# An antibody Fv against a helical face of a DUF5133 protein

The binder covered a surface made of two helices and their connecting loop on a DUF5133 domain-containing protein from Streptomyces. One helix offered a tyrosine between a pair of aspartates and a hydrophobic patch, while the loop presented an arginine and a serine. All structures and outcomes here were computed from models, not measured.

Target sequence: MLSPHWYVVHELLSLLRSRERRAARSPLDSGARQARDDAAYTLCVLMGERSVAAAVEAAERHLARCRRAAPPGVATAPHRTR

Starting antibody: VH: QVQLVQSGAEVKKPGASVKVSCKGSGYNFLKFLIHWVRQAPGQRLEWIGEIFPLFGNIKYNQKFKGRVTLTVDISASTAYMELSSLRSEDTAVYYCAREQPSGTTFIAIWGQGTLVTVSS VL: DVVMTQSPLSLPVTPGEPASISCRSSQSLVDSGGYTFLNWYLQKPGQSPQLLIYGVSNRFSGVPDRFSGSGSGTDFTLKISRVEAEDVGVYYCMQNLHSPLTFGQGTKVEIK

This is the structural model for those sequences.
């Protein structure tokens, strides 16, 4: 998979962020840490990165590129230039 | 218990192909990278590539690109490594191994190895 | 490719004595989040590699505390505080940050 679909990237990044918040609230909960680590790992693989920090960065770049490509039916006002 | 069980030893002639299987059990086969690593006699371990069963993502060591193909059969929880155009220097033990997340990740579960002998 | 260089390549030891193995990488193994992607394996004769240490210094489950790892950046060390007969085999360092994943040459530890 050379370029993952934006909705998969969005959902995994959102899931990771949600699980990071849960783990931070419950630092002794090993299940919360496992869930966070599992989401981070899946995002790493999806983005082709070996580290979580690089995977999050790549995911954010990917979603930013997808926002610049206006979806069908959006009004004609993408104001972004390069 | 988590296990990776590989197919049996193979003897091949130069120019042939070999396909090694790696059956995973005791875990969710979809959610962990499977790596392939080989070791020629008396030499260091050499990474061949990786495949993620859920997404089908593959990375190859460029040294093997064009000769190696990684695939999975999800219904059989089995990964495959096929190496074509075999040469005598491809004689090695071939391992599959499973990656697991923990900060940096780690690879702790290894198959038993499959000896592939290439001789004329 | 990241070159992993081990020293020594052969290490005869007397049981009960300490052992130390060095590993150097040709590139930094530290990612942008500060994690270091350096691992140690033991391969006993006729067996698959077994993980000892991941992330420089974390002992894998079931690994005795006589094994310890240290180092930073490109310079790493595995120490065995008191070598036992069951510790014989070939020790490899491995990096898993950069593609391709790469291993050191191995250090053969044997009882003299």
């Amino acid at each position: 998979m050379l370029s993952p679909h934006w909705y998969v990237v969005h959902e995994l990044l959102s899931l990771l962020r949600s699980r990071e918040r849960r783990a931070a609230r419950s630092p002794l909960d090993s299940g919360a840490r496992q869930a966070r680590d599992d989401a981070a790992y899946t995002l790493c693989v999806l983005m082709g990165e070996r580290s979580v920090a690089a995977a999050v960065e790549a995911a954010e770049r990917h979603l930013a590129r997808c926002r610049r490509a206006a979806p069908p039916g959006v009004a004609t006002a993408p104001h972004r230039t390069r | 218990q988590v296990q990776l069980v590989q197919s049996g030893a193979e003897v091949k002639k130069p120019g042939a192909s070999v396909k090694v299987s790696c059956k995973g059990s005791g875990y969710n086969f979809l959610k962990f990278l499977i790596h392939w690593v080989r070791q020629a006699p008396g030499q260091r371990l050499e990474w061949i590539g990786e495949i993620f069963p859920l997404f089908g993502n593959i990375k190859y060591n460029q040294k093997f690109k064009g000769r190696v193909t990684l695939t999975v059969d999800i219904s059989a929880s089995t990964a495959y490594m096929e190496l074509s155009s075999l040469r005598s220097e491809d004689t090695a033990v071939y391992y599959c191994a499973r990656e697991q997340p923990s900060g940096t990740t780690f690879i702790a579960i290894w198959g038993q190895g499959t000896l592939v002998t290439v001789s004329s | 490719d990241v070159v992993m260089t081990q020293s020594p390549l052969s290490l005869p030891v007397t049981p009960g004595e300490p052992a130390s193995i060095s590993c150097r990488s040709s590139q930094s193994l530290v990612d942008s989040g500060g994690y270091t992607f350096l691992n140690w394996y033991l391969q006993k004769p006729g067996q698959s590699p077994q993980l000892l240490i991941y992330g420089v210094s974390n002992r894998f489950s079931g690994v005795p505390d006589r094994f310890s790892g240290s180092g930073s950046g490109t310079d790493f060390t595995l120490k065995i505080s008191r070598v036992e007969a069951e510790d014989v085999g070939v020790y490899y360092c491995m990096q898993n940050l950069h593609s391709p994943l790469t291993f050191g040459q191995g250090t053969k530890v044997e009882i003299k």

Numbering is sequential along each chain. Antibody residues are always marked heavy or light, and unmarked residues belong to the target.

At the start, heavy L33, heavy E99, heavy P101 and heavy T105 surrounded Y41. Heavy CDR2 covered T42, V45 and L46, and heavy E50 formed a salt bridge with R50. The light chain met R50 and S51. Each trial was compared with the working design, the best variant up to that point.

## The hydrophobic patch and its polar neighbors

Trial 1 introduced heavy F55R and ranked worse. The phenylalanine had rested against T42 and L46, whereas arginine kept only L46. A flexible, charged side chain probably covered this largely nonpolar patch less well than an aromatic ring.

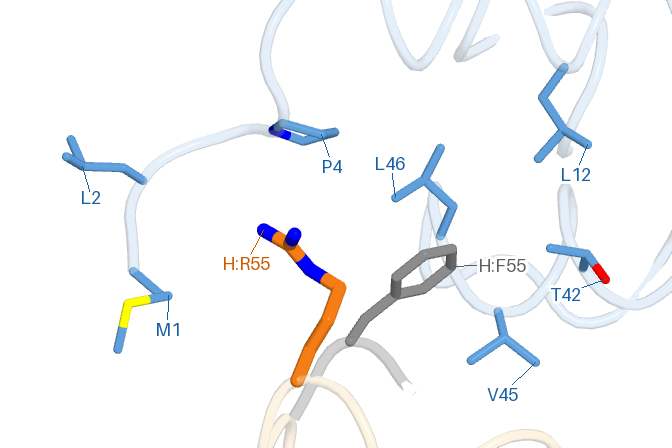
Heavy F55R is shown near target T42, V45 and L46, with the old side chain gray, the new one orange and target residues blue. Here and below, any dashes link polar atoms that lie close in one sampled model; the text counts only contacts that most of the models share.

Trial 2 combined heavy G56D, heavy N57A and light S32D, and predicted binding was weaker. Alanine could not make the asparagine's hydrogen bond to the V45 backbone, and neither new aspartate found a steady partner. The missing bond was a plausible cause, although the three mutations were not separated.

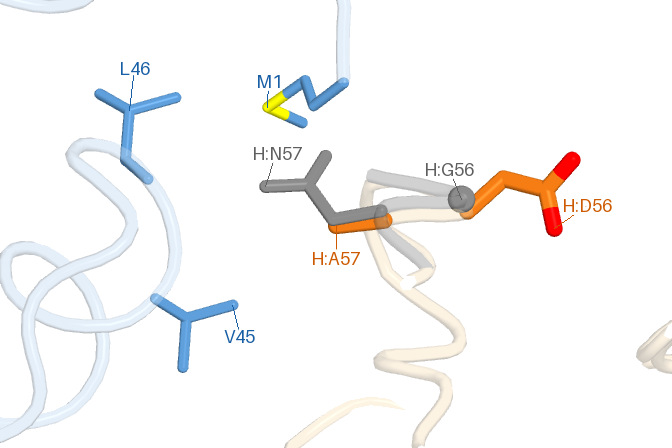
Heavy N57A and heavy G56D appear with target M1, V45 and L46.

In trial 3, heavy L33M left the ranking about the same and was not kept. The backbone hydrogen bond to Y41 survived, as did the contact with V45. Methionine gave up the leucine's packing against Y41, but heavy F52 now met that ring, perhaps compensating.

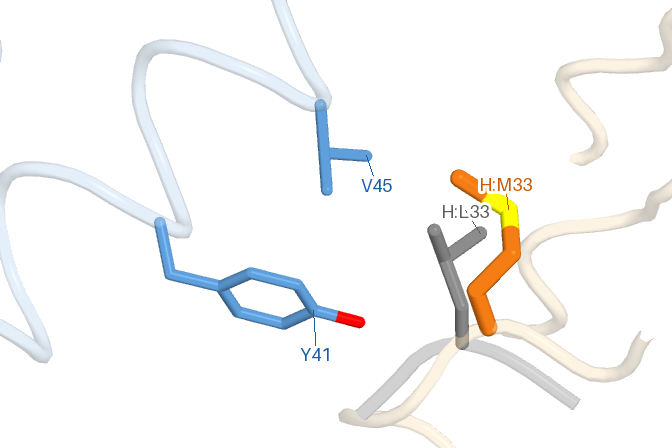
Heavy L33M is drawn beside target Y41 and V45.

Trial 4, pairing heavy E50A with heavy F55V, underperformed in silico. The mutations removed the charge that had paired with R50 and shrank the side chain covering T42 and L46. Either could have mattered, but the complex could not be modelled reliably enough to describe new contacts.

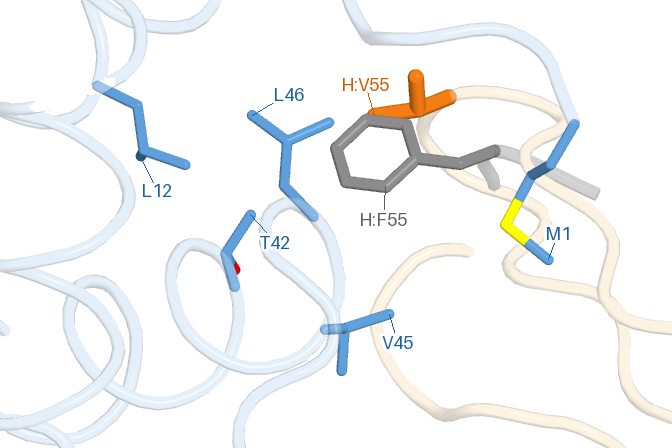
Heavy F55V is shown with target T42, V45 and L46.

Heavy N57D and heavy E99K, in trial 5, produced a large predicted loss. The asparagine had hydrogen-bonded to the V45 backbone and the glutamate to Y41. Aspartate lacks asparagine's hydrogen-bond donor, and lysine reverses glutamate's charge, so both bonds may have suffered. The antibody's placement was too uncertain to confirm this.

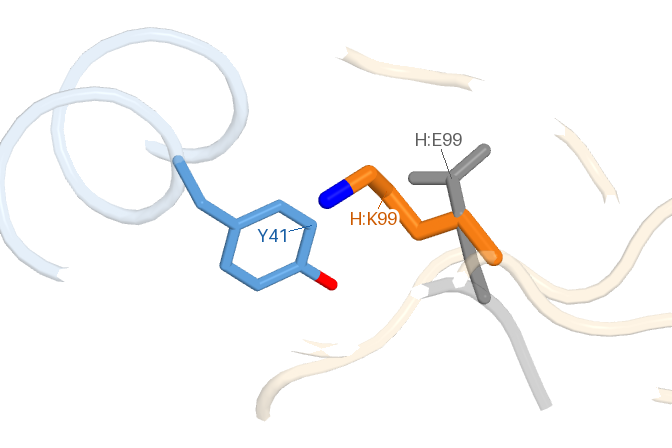
Heavy E99K appears beside target Y41.

## The aspartates beside the tyrosine

Trial 6 introduced heavy P101H, which was predicted to strengthen binding. Proline at this CDR3 position had lain against Y41 alone. Histidine kept that contact, reached D37 and hydrogen-bonded to D38. Its polar ring seemed suited to a spot where an aromatic residue adjoined two carboxylates. This variant became the working design.

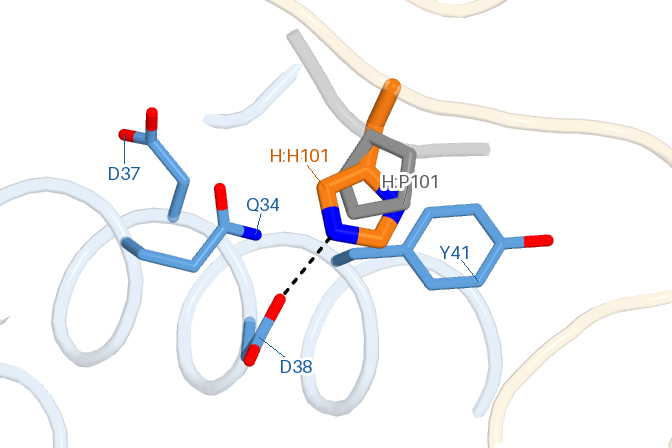
Heavy P101H is drawn with target D37, D38 and Y41.

## The flanks under light CDR1 and heavy CDR2

Light F37T made no clear difference to the ranking in trial 7. The phenylalanine had leaned on R50, while the smaller threonine had no lasting target contact. New heavy-chain contacts with V8, T42 and the D37 backbone may have offset the loss. The working design retained phenylalanine.

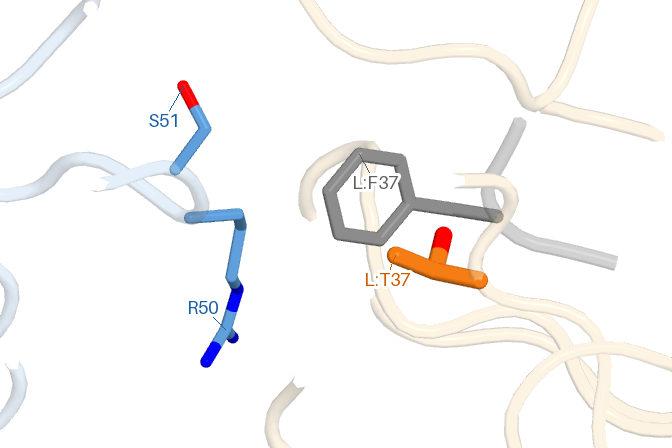
Light F37T is shown near target R50 and S51.

With heavy L54R and heavy F55V, trial 8 ranked worse. Valine lost the phenylalanine's contacts with L12, T42 and L46, and arginine only grazed the surface. Heavy K31 gained a salt bridge to D38 as heavy H101 lost its hydrogen bond there. The result fitted a need for a broad nonpolar side chain at heavy position 55, without isolating it.

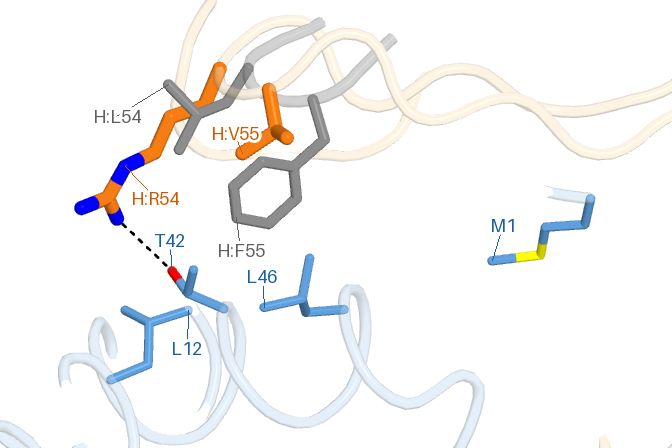
Heavy F55V and heavy L54R appear with target L12, T42 and L46.

Trial 9 tested light S32G, and predicted binding was essentially unchanged. Serine had only brushed A54 and E57 on the second helix, so there was probably little to lose when glycine made no steady contact. The mutation was not carried forward.

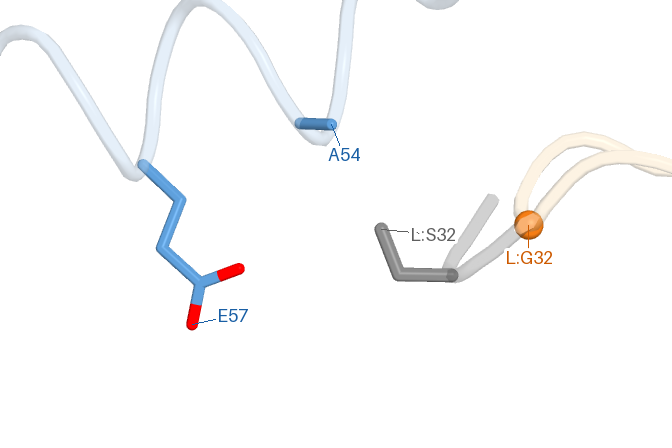
Light S32G is drawn near target A54 and E57.

## Heavy CDR2 and CDR3 along the tyrosine's helix

Trial 10 joined heavy N57L to heavy T105H and outperformed the working design in silico. Leucine traded the hydrogen bond to the V45 backbone for nonpolar contact with V45 and L46. Where threonine had met only Y41, the larger histidine spanned Y41, C44 and R50, linking helix and loop. Both mutations were kept, and either could have supplied the benefit.

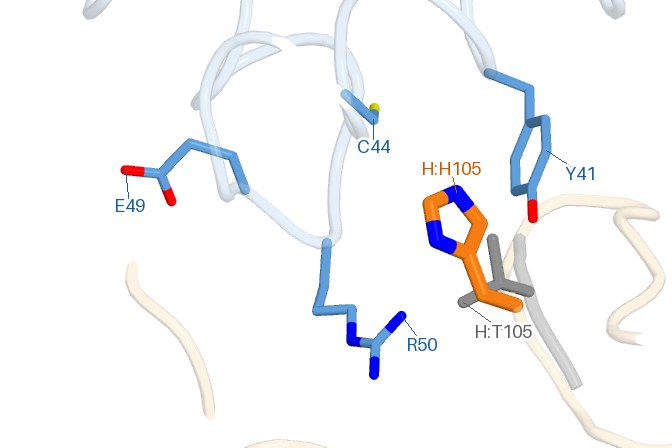
Heavy T105H is shown among target Y41, C44 and R50.

In trial 11, the reversion heavy H101P brought a predicted loss. Histidine had contacted D37, D38 and Y41, with a hydrogen bond to D38, but proline retained only Y41. This mirrored trial 6 and suggested that reaching the aspartates mattered. Histidine stayed in the working design.

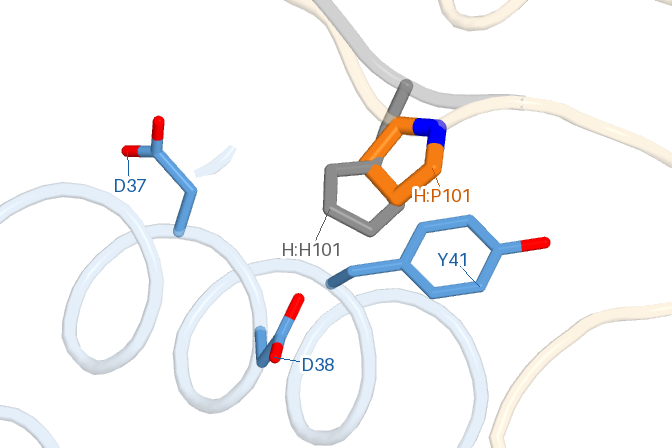
Heavy H101P appears beside target D37, D38 and Y41.

Trial 12 combined heavy L57N, heavy H101P and heavy G103P, and ranked better. Heavy N57 recovered its hydrogen bond to the V45 backbone, and heavy K59 bonded to the G48 backbone. Heavy P101 lacked the histidine's hydrogen bond, yet this time it lay against D37 and D38 as well as Y41.

Heavy P103 merely skimmed R36, D37 and V52, where glycine had made no steady contact. Because proline restricts the backbone, it may have shaped CDR3 so that heavy P101 fitted more closely. That would reconcile this result with trial 11, although heavy G103P was never tested alone. All three mutations entered the working design.

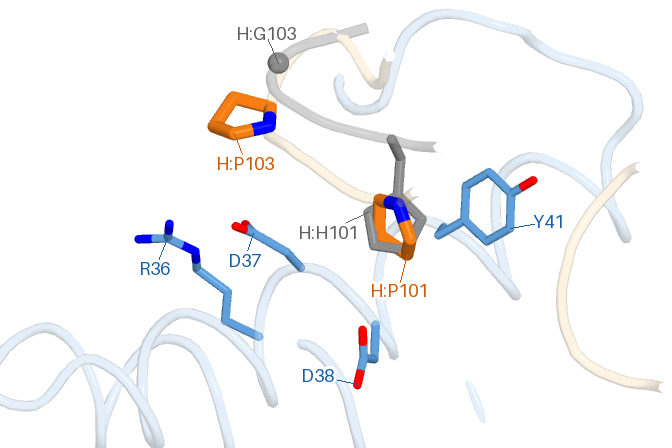
Heavy H101P and heavy G103P are drawn with target R36, D37, D38 and Y41.

Predicted binding was far weaker with heavy P101V in trial 13. Valine met D37, D38 and Y41 just as proline had, so the local contacts did not explain the drop. Elsewhere, heavy L33 stopped packing against Y41 and heavy F55 left V45, while R50 gained partners. Proline's backbone constraint may have helped to seat the wider interface.

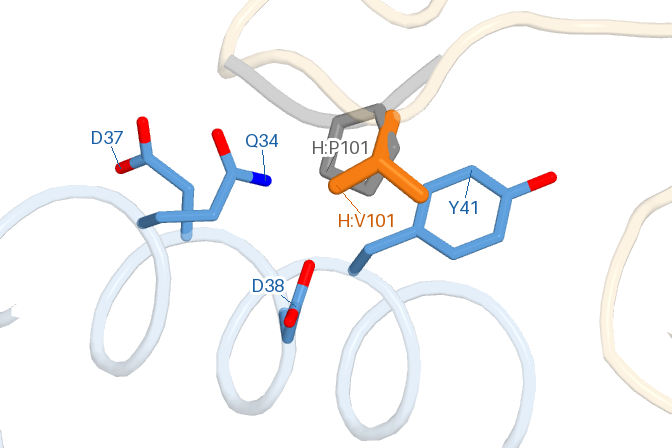
Heavy P101V is shown with target Q34, D37, D38 and Y41.

Trial 14 paired heavy P101A with light L101V and ranked far worse. Alanine kept Y41 but lost both aspartates, and the shorter valine scarcely reached R50, against which leucine had rested. Heavy F55 also lost T42 and V45. Trimming both side chains apparently loosened the fit, though their separate shares were unknown.

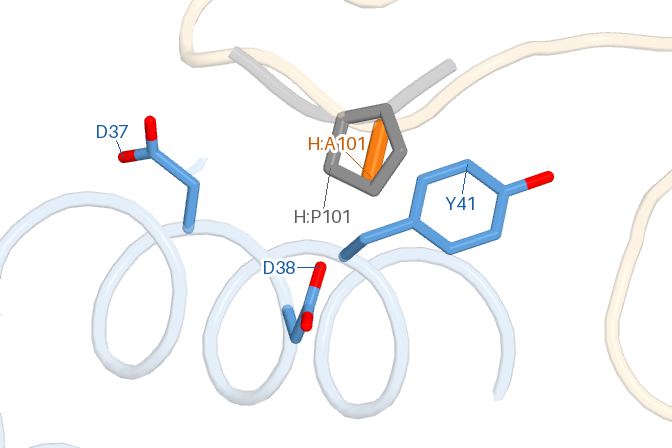
Heavy P101A appears near target D37, D38 and Y41.

Heavy S102T, in trial 15, was predicted to weaken binding greatly. Serine and threonine both made only glancing contact with D37, so the contacts offered no explanation. One possibility was that a β-branched residue fitted poorly between the two prolines of heavy CDR3.

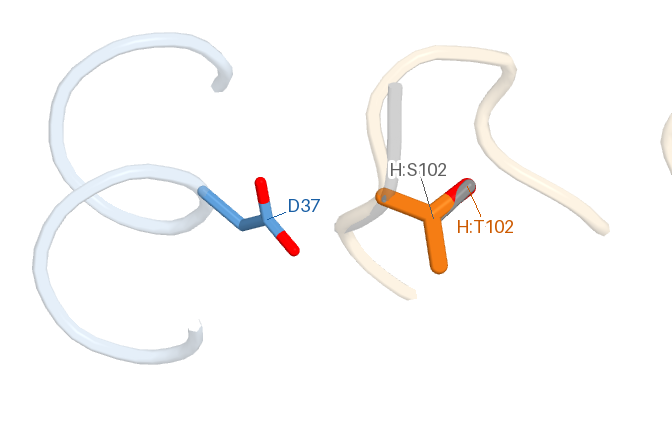
Heavy S102T is drawn beside target D37.

## The CDR1 loops at the tyrosine and serine

Trial 16 brought together heavy F32M, light D31W and light F37M, with a large predicted loss. Tryptophan lay against S51 and V52 but lacked the aspartate's hydrogen bond to S51. Light M37 gave up the phenylalanine's contact with S51, and heavy M32 lost a faint one with Y41. The backbone hydrogen bond between heavy L33 and Y41 also disappeared. New contacts elsewhere seemingly could not make up for these losses.

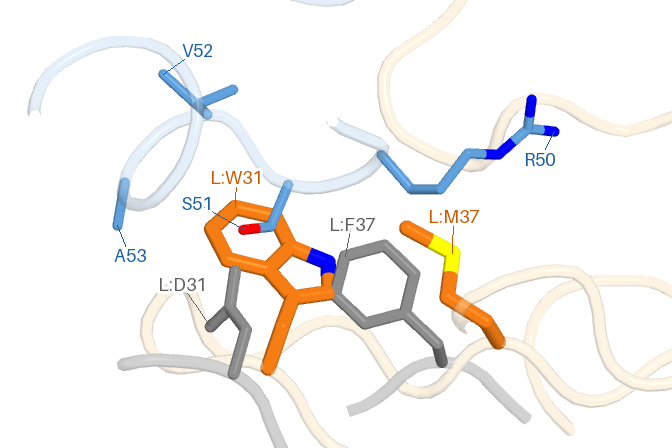
Light D31W and light F37M are shown with target R50, S51 and V52.

Trial 17, comprising heavy F32M, heavy L33V and light D31I, underperformed by a wide margin in silico. Heavy V33 kept V45, but neither it nor heavy M32 held Y41. Isoleucine rested on R50 and, being nonpolar, could not replace the hydrogen bond to S51. The antibody shifted on the target and the salt bridge from heavy E50 to R50 broke, so no single mutation could be blamed.

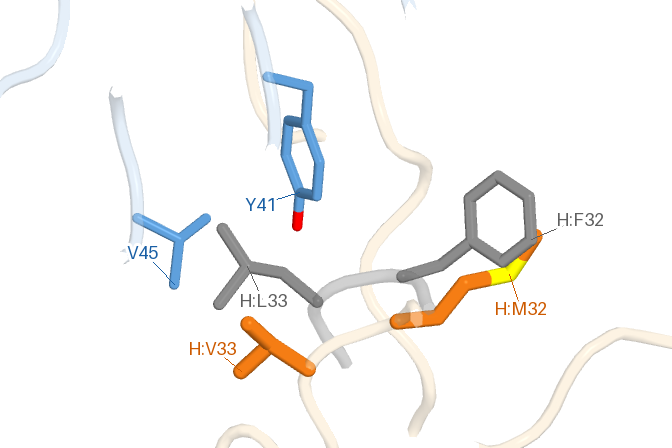
Heavy L33V and heavy F32M appear with target Y41 and V45.

## The interface as a whole

The best design overall came from trial 12. It ranked far better than the start and had a confidently predicted interface. After the reversions, it differed from the starting antibody only by heavy G103P and heavy T105H.

Final antibody: VH: QVQLVQSGAEVKKPGASVKVSCKGSGYNFLKFLIHWVRQAPGQRLEWIGEIFPLFGNIKYNQKFKGRVTLTVDISASTAYMELSSLRSEDTAVYYCAREQPSPTHFIAIWGQGTLVTVSS VL: DVVMTQSPLSLPVTPGEPASISCRSSQSLVDSGGYTFLNWYLQKPGQSPQLLIYGVSNRFSGVPDRFSGSGSGTDFTLKISRVEAEDVGVYYCMQNLHSPLTFGQGTKVEIK

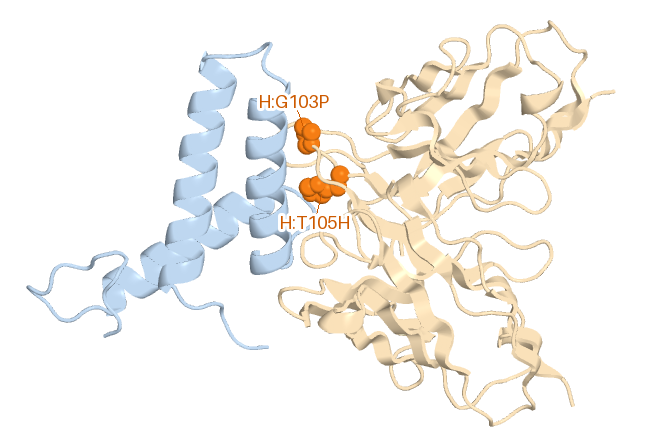
The whole final complex is shown with the target pale blue, the binder pale orange and the side chains that differ from the start as orange spheres.

The predictions favored enclosing Y41 with a nonpolar side chain at heavy 33 (leucine, or methionine where tested), a hydrogen-bond acceptor at heavy E99 and a ring at heavy H105, which also bonded to the R50 backbone. They also favored reaching D37 and D38. Histidine at heavy 101 did this better than proline while heavy 103 was glycine, but the top-ranked loop carried proline, serine and proline at heavy 101 to 103.

Over T42, V45 and L46, the preferred arrangement had aromatic cover from heavy F52 and heavy F55, with heavy N57 bonding to the target backbone. Leucine at heavy 57 also featured in a predicted gain. The target loop was held by acidic heavy E50 and light D31, hydrogen-bonding light S99 and nonpolar light L101. Light positions 32 and 37 each tolerated a smaller residue.

The predictions argued against replacing heavy F55 with a charged or small residue, and against even modest changes such as heavy P101V or heavy S102T in the two-proline loop. On the less direct evidence of combined mutations, they also disfavored giving up the acidic partners of Y41, R50 and S51.